An arginine reaches out from a strand of our target, an HxlR family transcriptional regulator from Actinomycetes, and meets an acidic helix of a 79-residue minibinder. Around it lie other basic side chains, a pair of tyrosines and, farther along, a loop with adjacent prolines. Every structure and binding effect we discuss is inferred by computation, and none has been measured.

Here is the target: MAEVRTARTNVRANVKRVPGPCSHWDDLDADFIREVLDLVGDKWSVLIIGTLADGPTRYSELADAIPGISQRMLTLTLKQLRRMGLVDRTAYAEVPPRVEYSLTELGGSLLSTVLALAAWSADHHGEIRRHQAAFDTDG

And here is the starting binder: PASLEDYEEAAEFLLAAIKEEEDDDEVIDAFEALFDAIQRSDSPEVRERVSDLLDKLEKIPNVKKKFPAHYGAVAAYRQ

Predicted structure:
């Protein structure tokens, strides 16, 4: 009771900043949420996170595992994932050189959300494709 | 051939990363991809292209100084 009342009191003190539908998020919350949604909506980020779910992976192996990704796009996307603390990079002092990427604990916590989105897409893409074809044909 | 195309993509990416003054991590990633492509390719054409790449890298200031181990590994392959 006291903890619940304290939490409500804190929420009331910040009424103007209480989260709601996307149109009602405060500026800080909206910017951060948008950044995460942009990440989850980016196919390269999703594919990289999914590939790293199997463990630490070499840079060259990521490039091979993700069809169609250019080295420039792979490098850019990995940099964004590192900037958000979702992915770690380790360069080994070896000859020839070896670089590995891995999910952080935070990146791992996002993995279930990424996999759920991928699963939904796999379950429904055929139906969506049929709707797309019908729309394009009926034009 | 496919192995030569893999080498050429990796070499072009490395040179672009260096010329665009990308951060050191990106240059090191480019070297890693280059070495992977070299190891997957074993052709006289790739060996000649590695020698040409080294000539280009020697003309770019600070590459050998900033990435001595990576440069040295490519140079060892020239033989």
């Amino acid at each position: 009771m006291a903890e619940v009342r304290t939490a409500r009191t804190n929420v009331r003190a910040n009424v103007k900043r209480v989260p709601g539908p996307c149109s009602h998020w405060d500026d800080l919350d909206a910017d951060f949420i948008r950044e995460v949604l942009d990440l989850v909506g980016d196919k390269w980020s999703v594919l990289i996170i999914g590939t790293l779910a199997d463990g630490p992976t070499r840079y060259s192996e990521l490039a091979d595992a993700i069809p169609g990704i250019s080295q420039r796009m792979l490098t850019l996307t990995l940099k964004q994932l590192r900037r958000m603390g979702l992915v770690d990079r380790t360069a080994y002092a070896e000859v020839p050189p070896r670089v590995e990427y891995s999910l952080t604990e935070l990146g791992g916590s996002l993995l279930s959300t990424v996999l759920a989105l991928a699963a939904w897409s796999a379950d429904h893409h055929g139906e969506i494709r049929r709707h797309q074809a019908a729309f394009d044909t009926d034009g | 051939p496919a192995s030569l195309e893999d080498y050429e993509e990796a070499a072009e990416f490395l040179l672009a990363a260096i010329k665009e003054e990308e951060d050191d991590d990106e240059v090191i990633d480019a070297f890693e991809a280059l070495f992977d492509a070299i190891q997957r390719s074993d052709s006289p054409e790739v060996r000649e292209r590695v020698s040409d790449l080294l000539d280009k890298l020697e003309k770019i200031p600070n590459v050998k100084k900033k990435f001595p181990a990576h440069y040295g590994a490519v140079a060892a392959y020239r033989q």

The binder's second helix supplies most of the contacts, flanked by helices 1 and 4. We make each mutant from the best design so far, the baseline, and compare the two.

We begin with E26L, in helix 2. The binder's Glu26 rests against target Thr75 and forms a salt bridge with Lys79. Predicted binding is greatly reduced, and the mutant cannot be placed reliably on the target. Leucine may be poorly accommodated in this polar spot, though that does not tell us whether the salt bridge is needed.

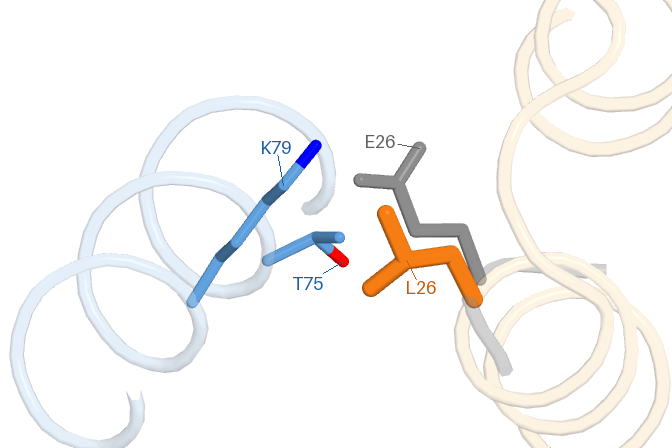
E26L beside target Thr75 and Lys79, with the old side chain in gray, the new one in orange and target residues in blue. These views use one predicted model apiece and draw its polar contacts as dashes; the text goes by what most predictions agree on, which may be fewer bonds.

In E32T we replace a glutamate that pairs with target Arg58, hydrogen-bonds to the backbone and side chain of Ser60, and lies against Arg98 and Val99. The mutation is computed to be unfavorable. Threonine only grazes target Pro97 and Val99, and is probably too short to do the glutamate's work. Binder Asp36 picks up Arg58 and Ser60, and binder Arg40 pairs with target Asp64, apparently without making up the loss.

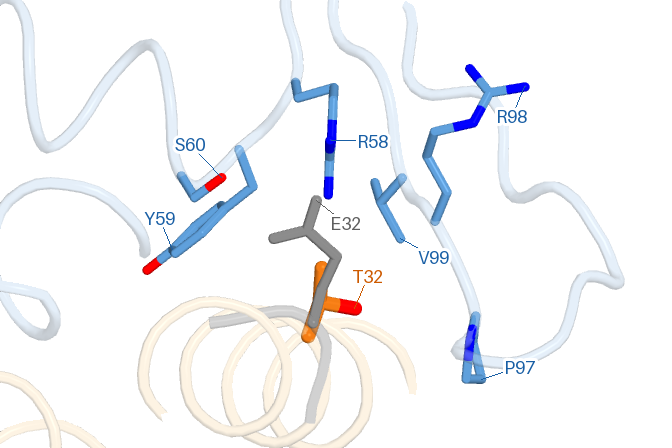
E32T with target Arg58, Ser60, Pro97, Arg98 and Val99.

Now consider I28E, where the binder's isoleucine just brushes target Arg89 and Val99. Predicted binding is greatly improved, and this mutant becomes the baseline. Glu28 forms a salt bridge with Arg89, joining binder Asp25 and Asp29 around that arginine, while binder Ala73 settles against target Pro96. The likely gain comes from trading an underused hydrophobic group for a complementary charge.

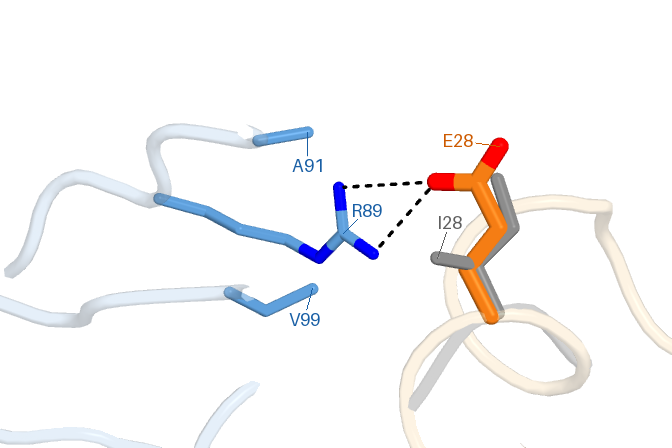
I28E with target Arg89, Ala91 and Val99.

The binder's Ala33 sits against target Tyr59, and A33N gives it a polar amide. This is predicted to be neutral, so the alanine stays. Asparagine retains Tyr59 and adds packing and a hydrogen bond with target Gln71, but binder Phe13 loses touch with target Thr75. The gain and loss may cancel.

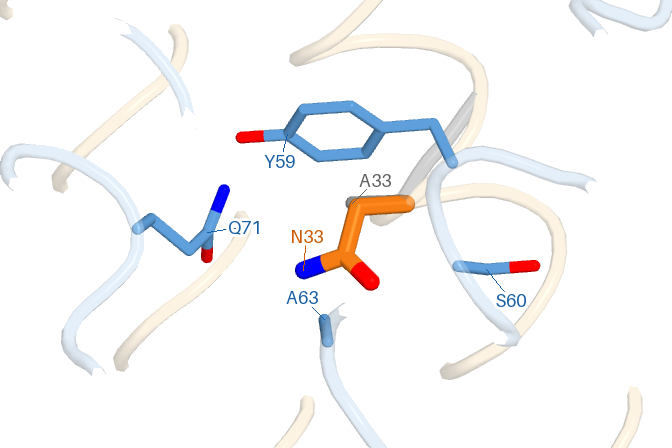
A33N with target Tyr59, Ser60, Ala63 and Gln71.

What about D29M? Binder Asp29 nestles against target Tyr59 and Tyr101, hydrogen-bonds to the latter and makes a salt bridge with Arg89. The mutant is expected to be a much weaker binder, and no trustworthy bound arrangement emerges. Methionine could in principle pack against tyrosines, but it offers neither the charge nor the strong hydrogen-bond acceptor that this site seems to need.

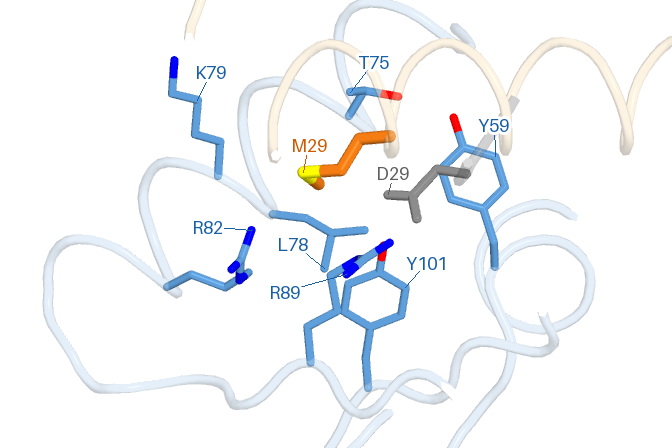
D29M amid target residues including Tyr59, Arg89 and Tyr101.

With E26A we return to the binder glutamate that meets target Thr75 and Lys79. Predicted binding is essentially unchanged, and the baseline keeps Glu26. Alanine has no salt bridge and scarcely reaches Thr75, so the ion pair looks dispensable, at least with Glu28 present. The earlier trouble may have come from leucine's hydrophobic bulk, although the baselines differ.

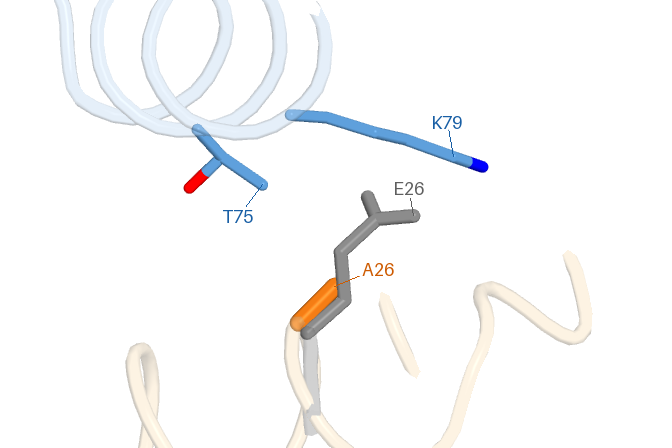
E26A with target Thr75 and Lys79.

E32F puts an aromatic ring in place of the glutamate that engages target Arg58, Ser60 and Arg98. It is predicted to be strongly deleterious, leaving no dependable complex to inspect. Phenylalanine can neither pair with arginine nor reproduce the hydrogen bonds to serine, which plausibly explains the result.

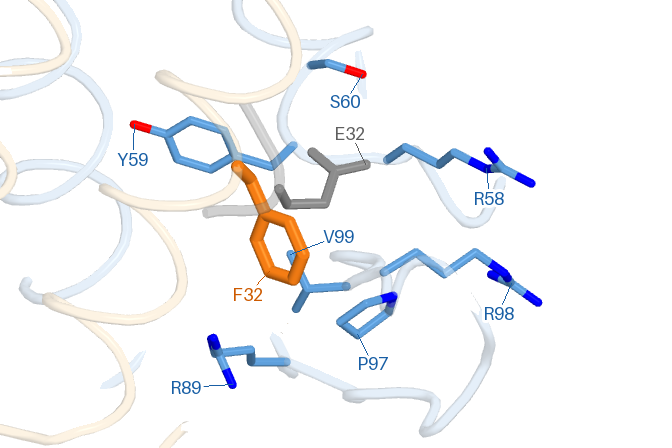
E32F with target Arg58, Tyr59, Ser60 and nearby residues.

Farther along helix 2, R40K exchanges one positive side chain for another where the arginine makes only glancing contact with target Asp64. The exchange is predicted to be neutral, and we keep Arg40. Lysine does form a salt bridge with Asp64, but ion pairs at the edge of an interface compete with water and may yield little.

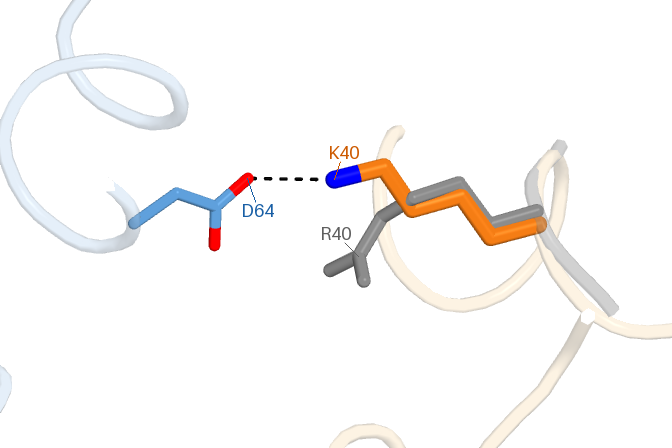
R40K with target Asp64.

We move to helix 4 for H70W, where the binder's histidine leans on target Pro97. Predicted binding is improved, and Trp70 joins Glu28 in the baseline. The tryptophan spans both Pro96 and Pro97; binder Ala69 also gains contact with Pro97, while binder Phe35 loses it. Proline rings stack well on aromatic faces, so the broader indole probably covers this loop better.

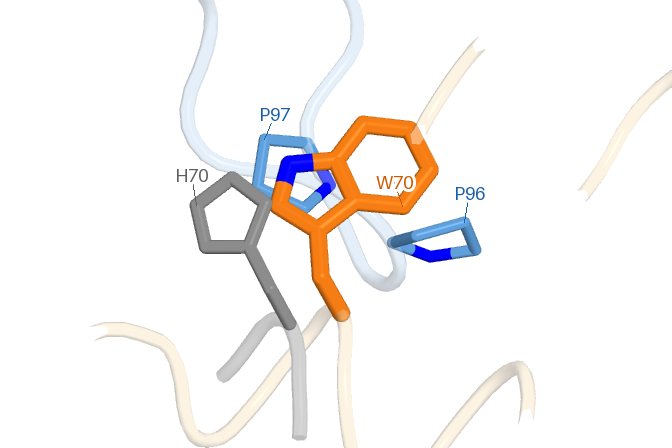
H70W with target Pro96 and Pro97.

On this baseline we meet E32T again, with Glu32 hydrogen-bonded to the backbone and side chain of target Ser60. Here the mutation is computed to be highly unfavorable. Threonine lies against target Tyr59 instead, and binder Glu9 comes against target Gln71. Binder Asp36 gains a hydrogen bond to Ser60, but that does not appear to replace the glutamate's hold on the backbone.

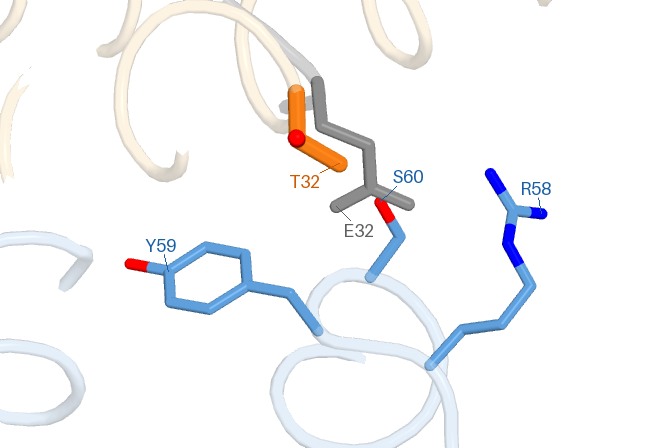
E32T with target Arg58, Tyr59 and Ser60.

D29P replaces the aspartate that contacts target Tyr59, Tyr101 and Arg89. Predicted binding is sharply reduced. Proline keeps only Tyr59, and the binder shifts: its Asp25 loses packing and a backbone hydrogen bond with Arg89, and its Glu32 lets go of the backbone of target Ser60. As with methionine, the missing carboxylate is a likely cause, and proline may also distort the helix.

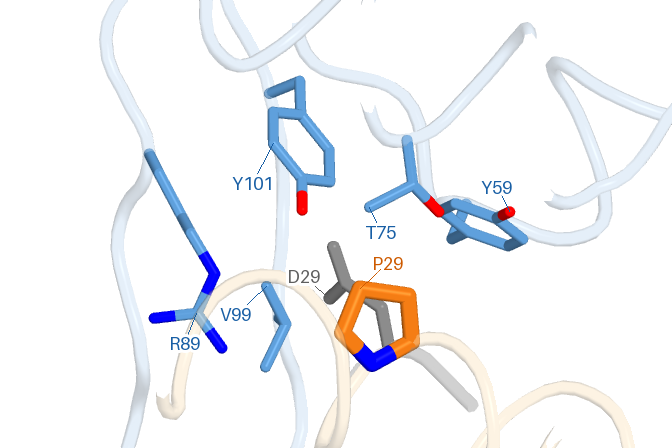
D29P with target Tyr59, Thr75, Arg89, Val99 and Tyr101.

E32Y offers a ring bearing a hydroxyl where the glutamate hydrogen-bonds to target Ser60. We expect a far weaker binder from the calculation. The tyrosine lies against target Tyr59 and Val99 without bonding to Ser60. Binder Asp29 also loses its packing with target Tyr101, as does binder Asp36 with Ser60, suggesting that the ring unsettles its neighbors.

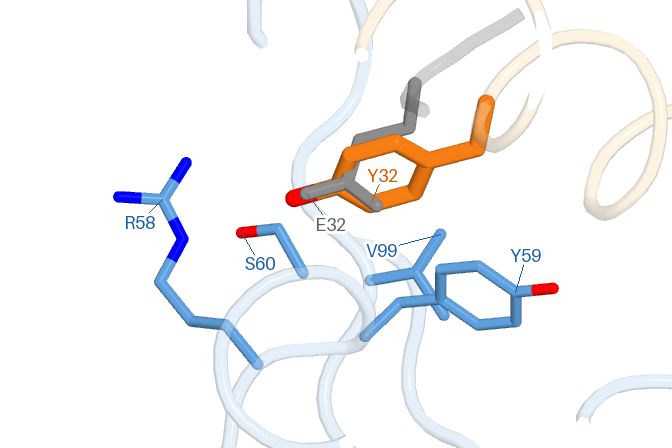
E32Y with target Arg58, Tyr59, Ser60 and Val99.

E32K reverses the charge of that same partner of target Ser60. The reversal is predicted to be severely deleterious, and the binder's placement becomes uncertain. Lysine cannot accept hydrogen bonds as a carboxylate does, and target Arg58 would probably repel it.

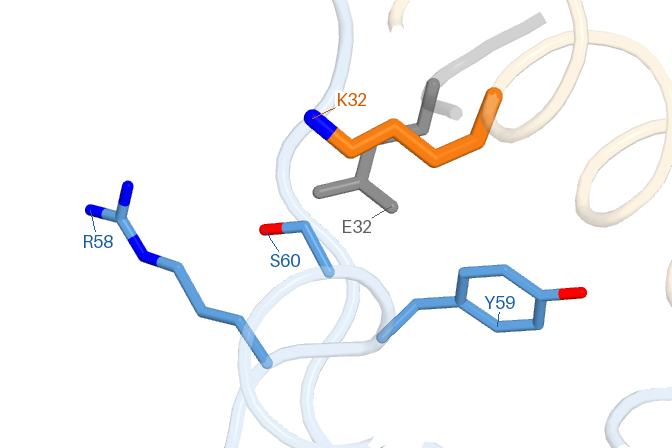
E32K with target Arg58, Tyr59 and Ser60.

Over in helix 1, A10K lengthens an alanine that hardly reaches target Gln71. The mutation is predicted to be beneficial, and we carry it into the baseline. Lys10 now lies against Gln71. No salt bridge appears, so the benefit may come from the reach of the side chain more than from its charge.

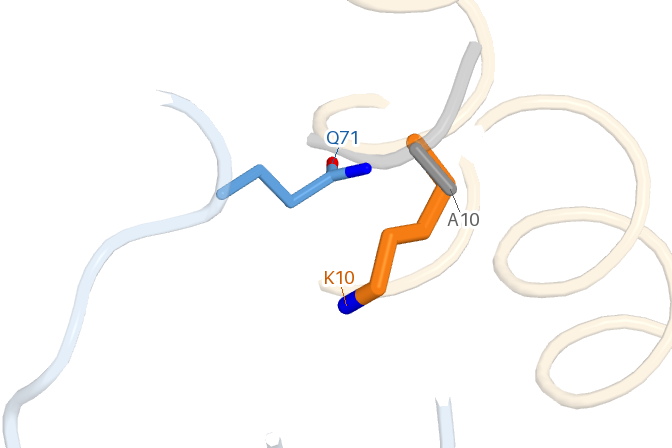
A10K with target Gln71.

With Lys10 in place we revisit A33N, the alanine still resting on target Tyr59. Predicted binding is about unchanged, and Ala33 remains. This time asparagine touches target Tyr59 and Ser60 with no hydrogen bond to Gln71, while binder Lys10 loses its packing on that glutamine. Again, one contact seems to be traded for another.

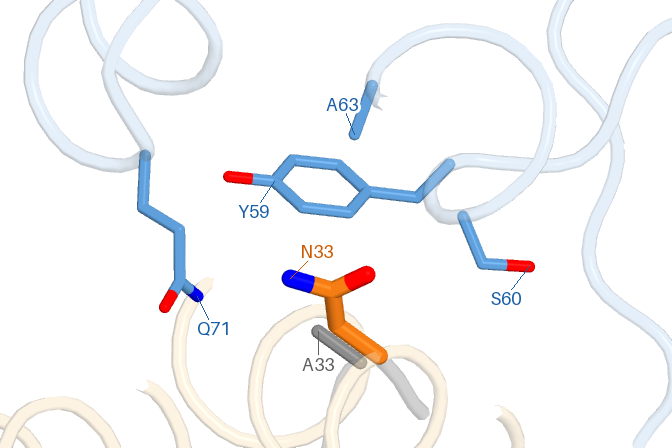
A33N among target Tyr59, Ser60, Ala63 and Gln71.

P1S changes the binder's N-terminal proline, which has no lasting contact with the target. The effect is computed to be neutral, and the proline is retained. Serine makes no lasting contact either, as we might expect away from the interface.

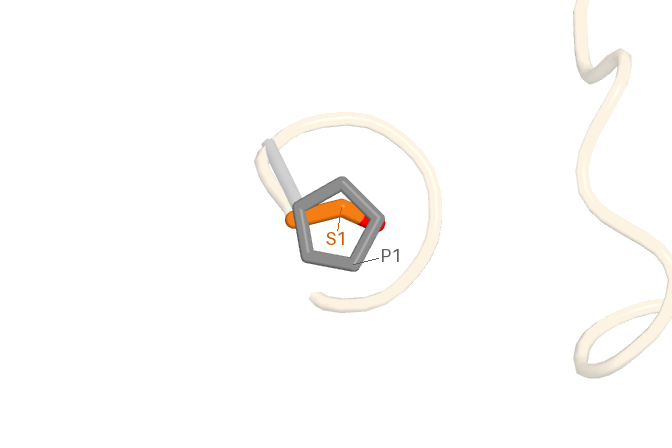
P1S, with no target residue close enough to be drawn.

The best design overall is therefore A10K+I28E+H70W, which has a confidently modelled interface and is expected to be a much stronger binder than the start.

Its sequence is: PASLEDYEEKAEFLLAAIKEEEDDDEVEDAFEALFDAIQRSDSPEVRERVSDLLDKLEKIPNVKKKFPAWYGAVAAYRQ

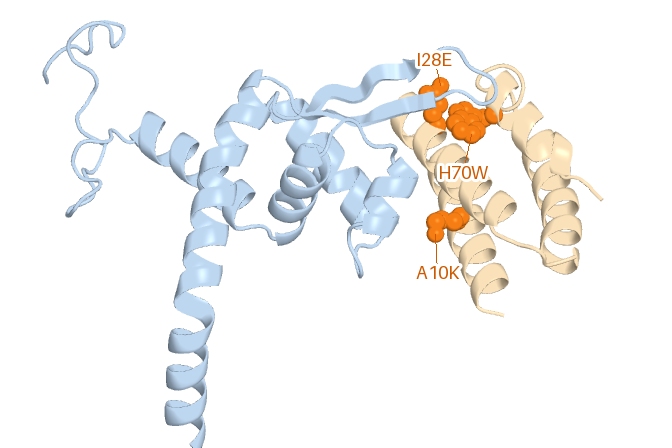
The final complex, with the target in pale blue, the binder in pale orange and the side chains that differ from the start as orange spheres.

So what does this target want? The predictions favor, above all, well-placed carboxylates along the binder's helix 2. Asp25, Glu28 and Asp29 surround target Arg89, with Asp25 also reaching Arg82 and Asp29 bonding to Tyr101, while Glu32 holds target Ser60 beside Arg58. On the flanks, they favor a broad aromatic at binder position 70 over target Pro96 and Pro97, and a long side chain such as lysine at position 10 against target Gln71.

Extra polar contacts from binder positions 33 and 40 bring no predicted gain, and position 26 tolerates alanine, though leucine is disfavored. The changes to avoid most are those that remove the acid at position 29 or 32, where every replacement tried reduces predicted binding.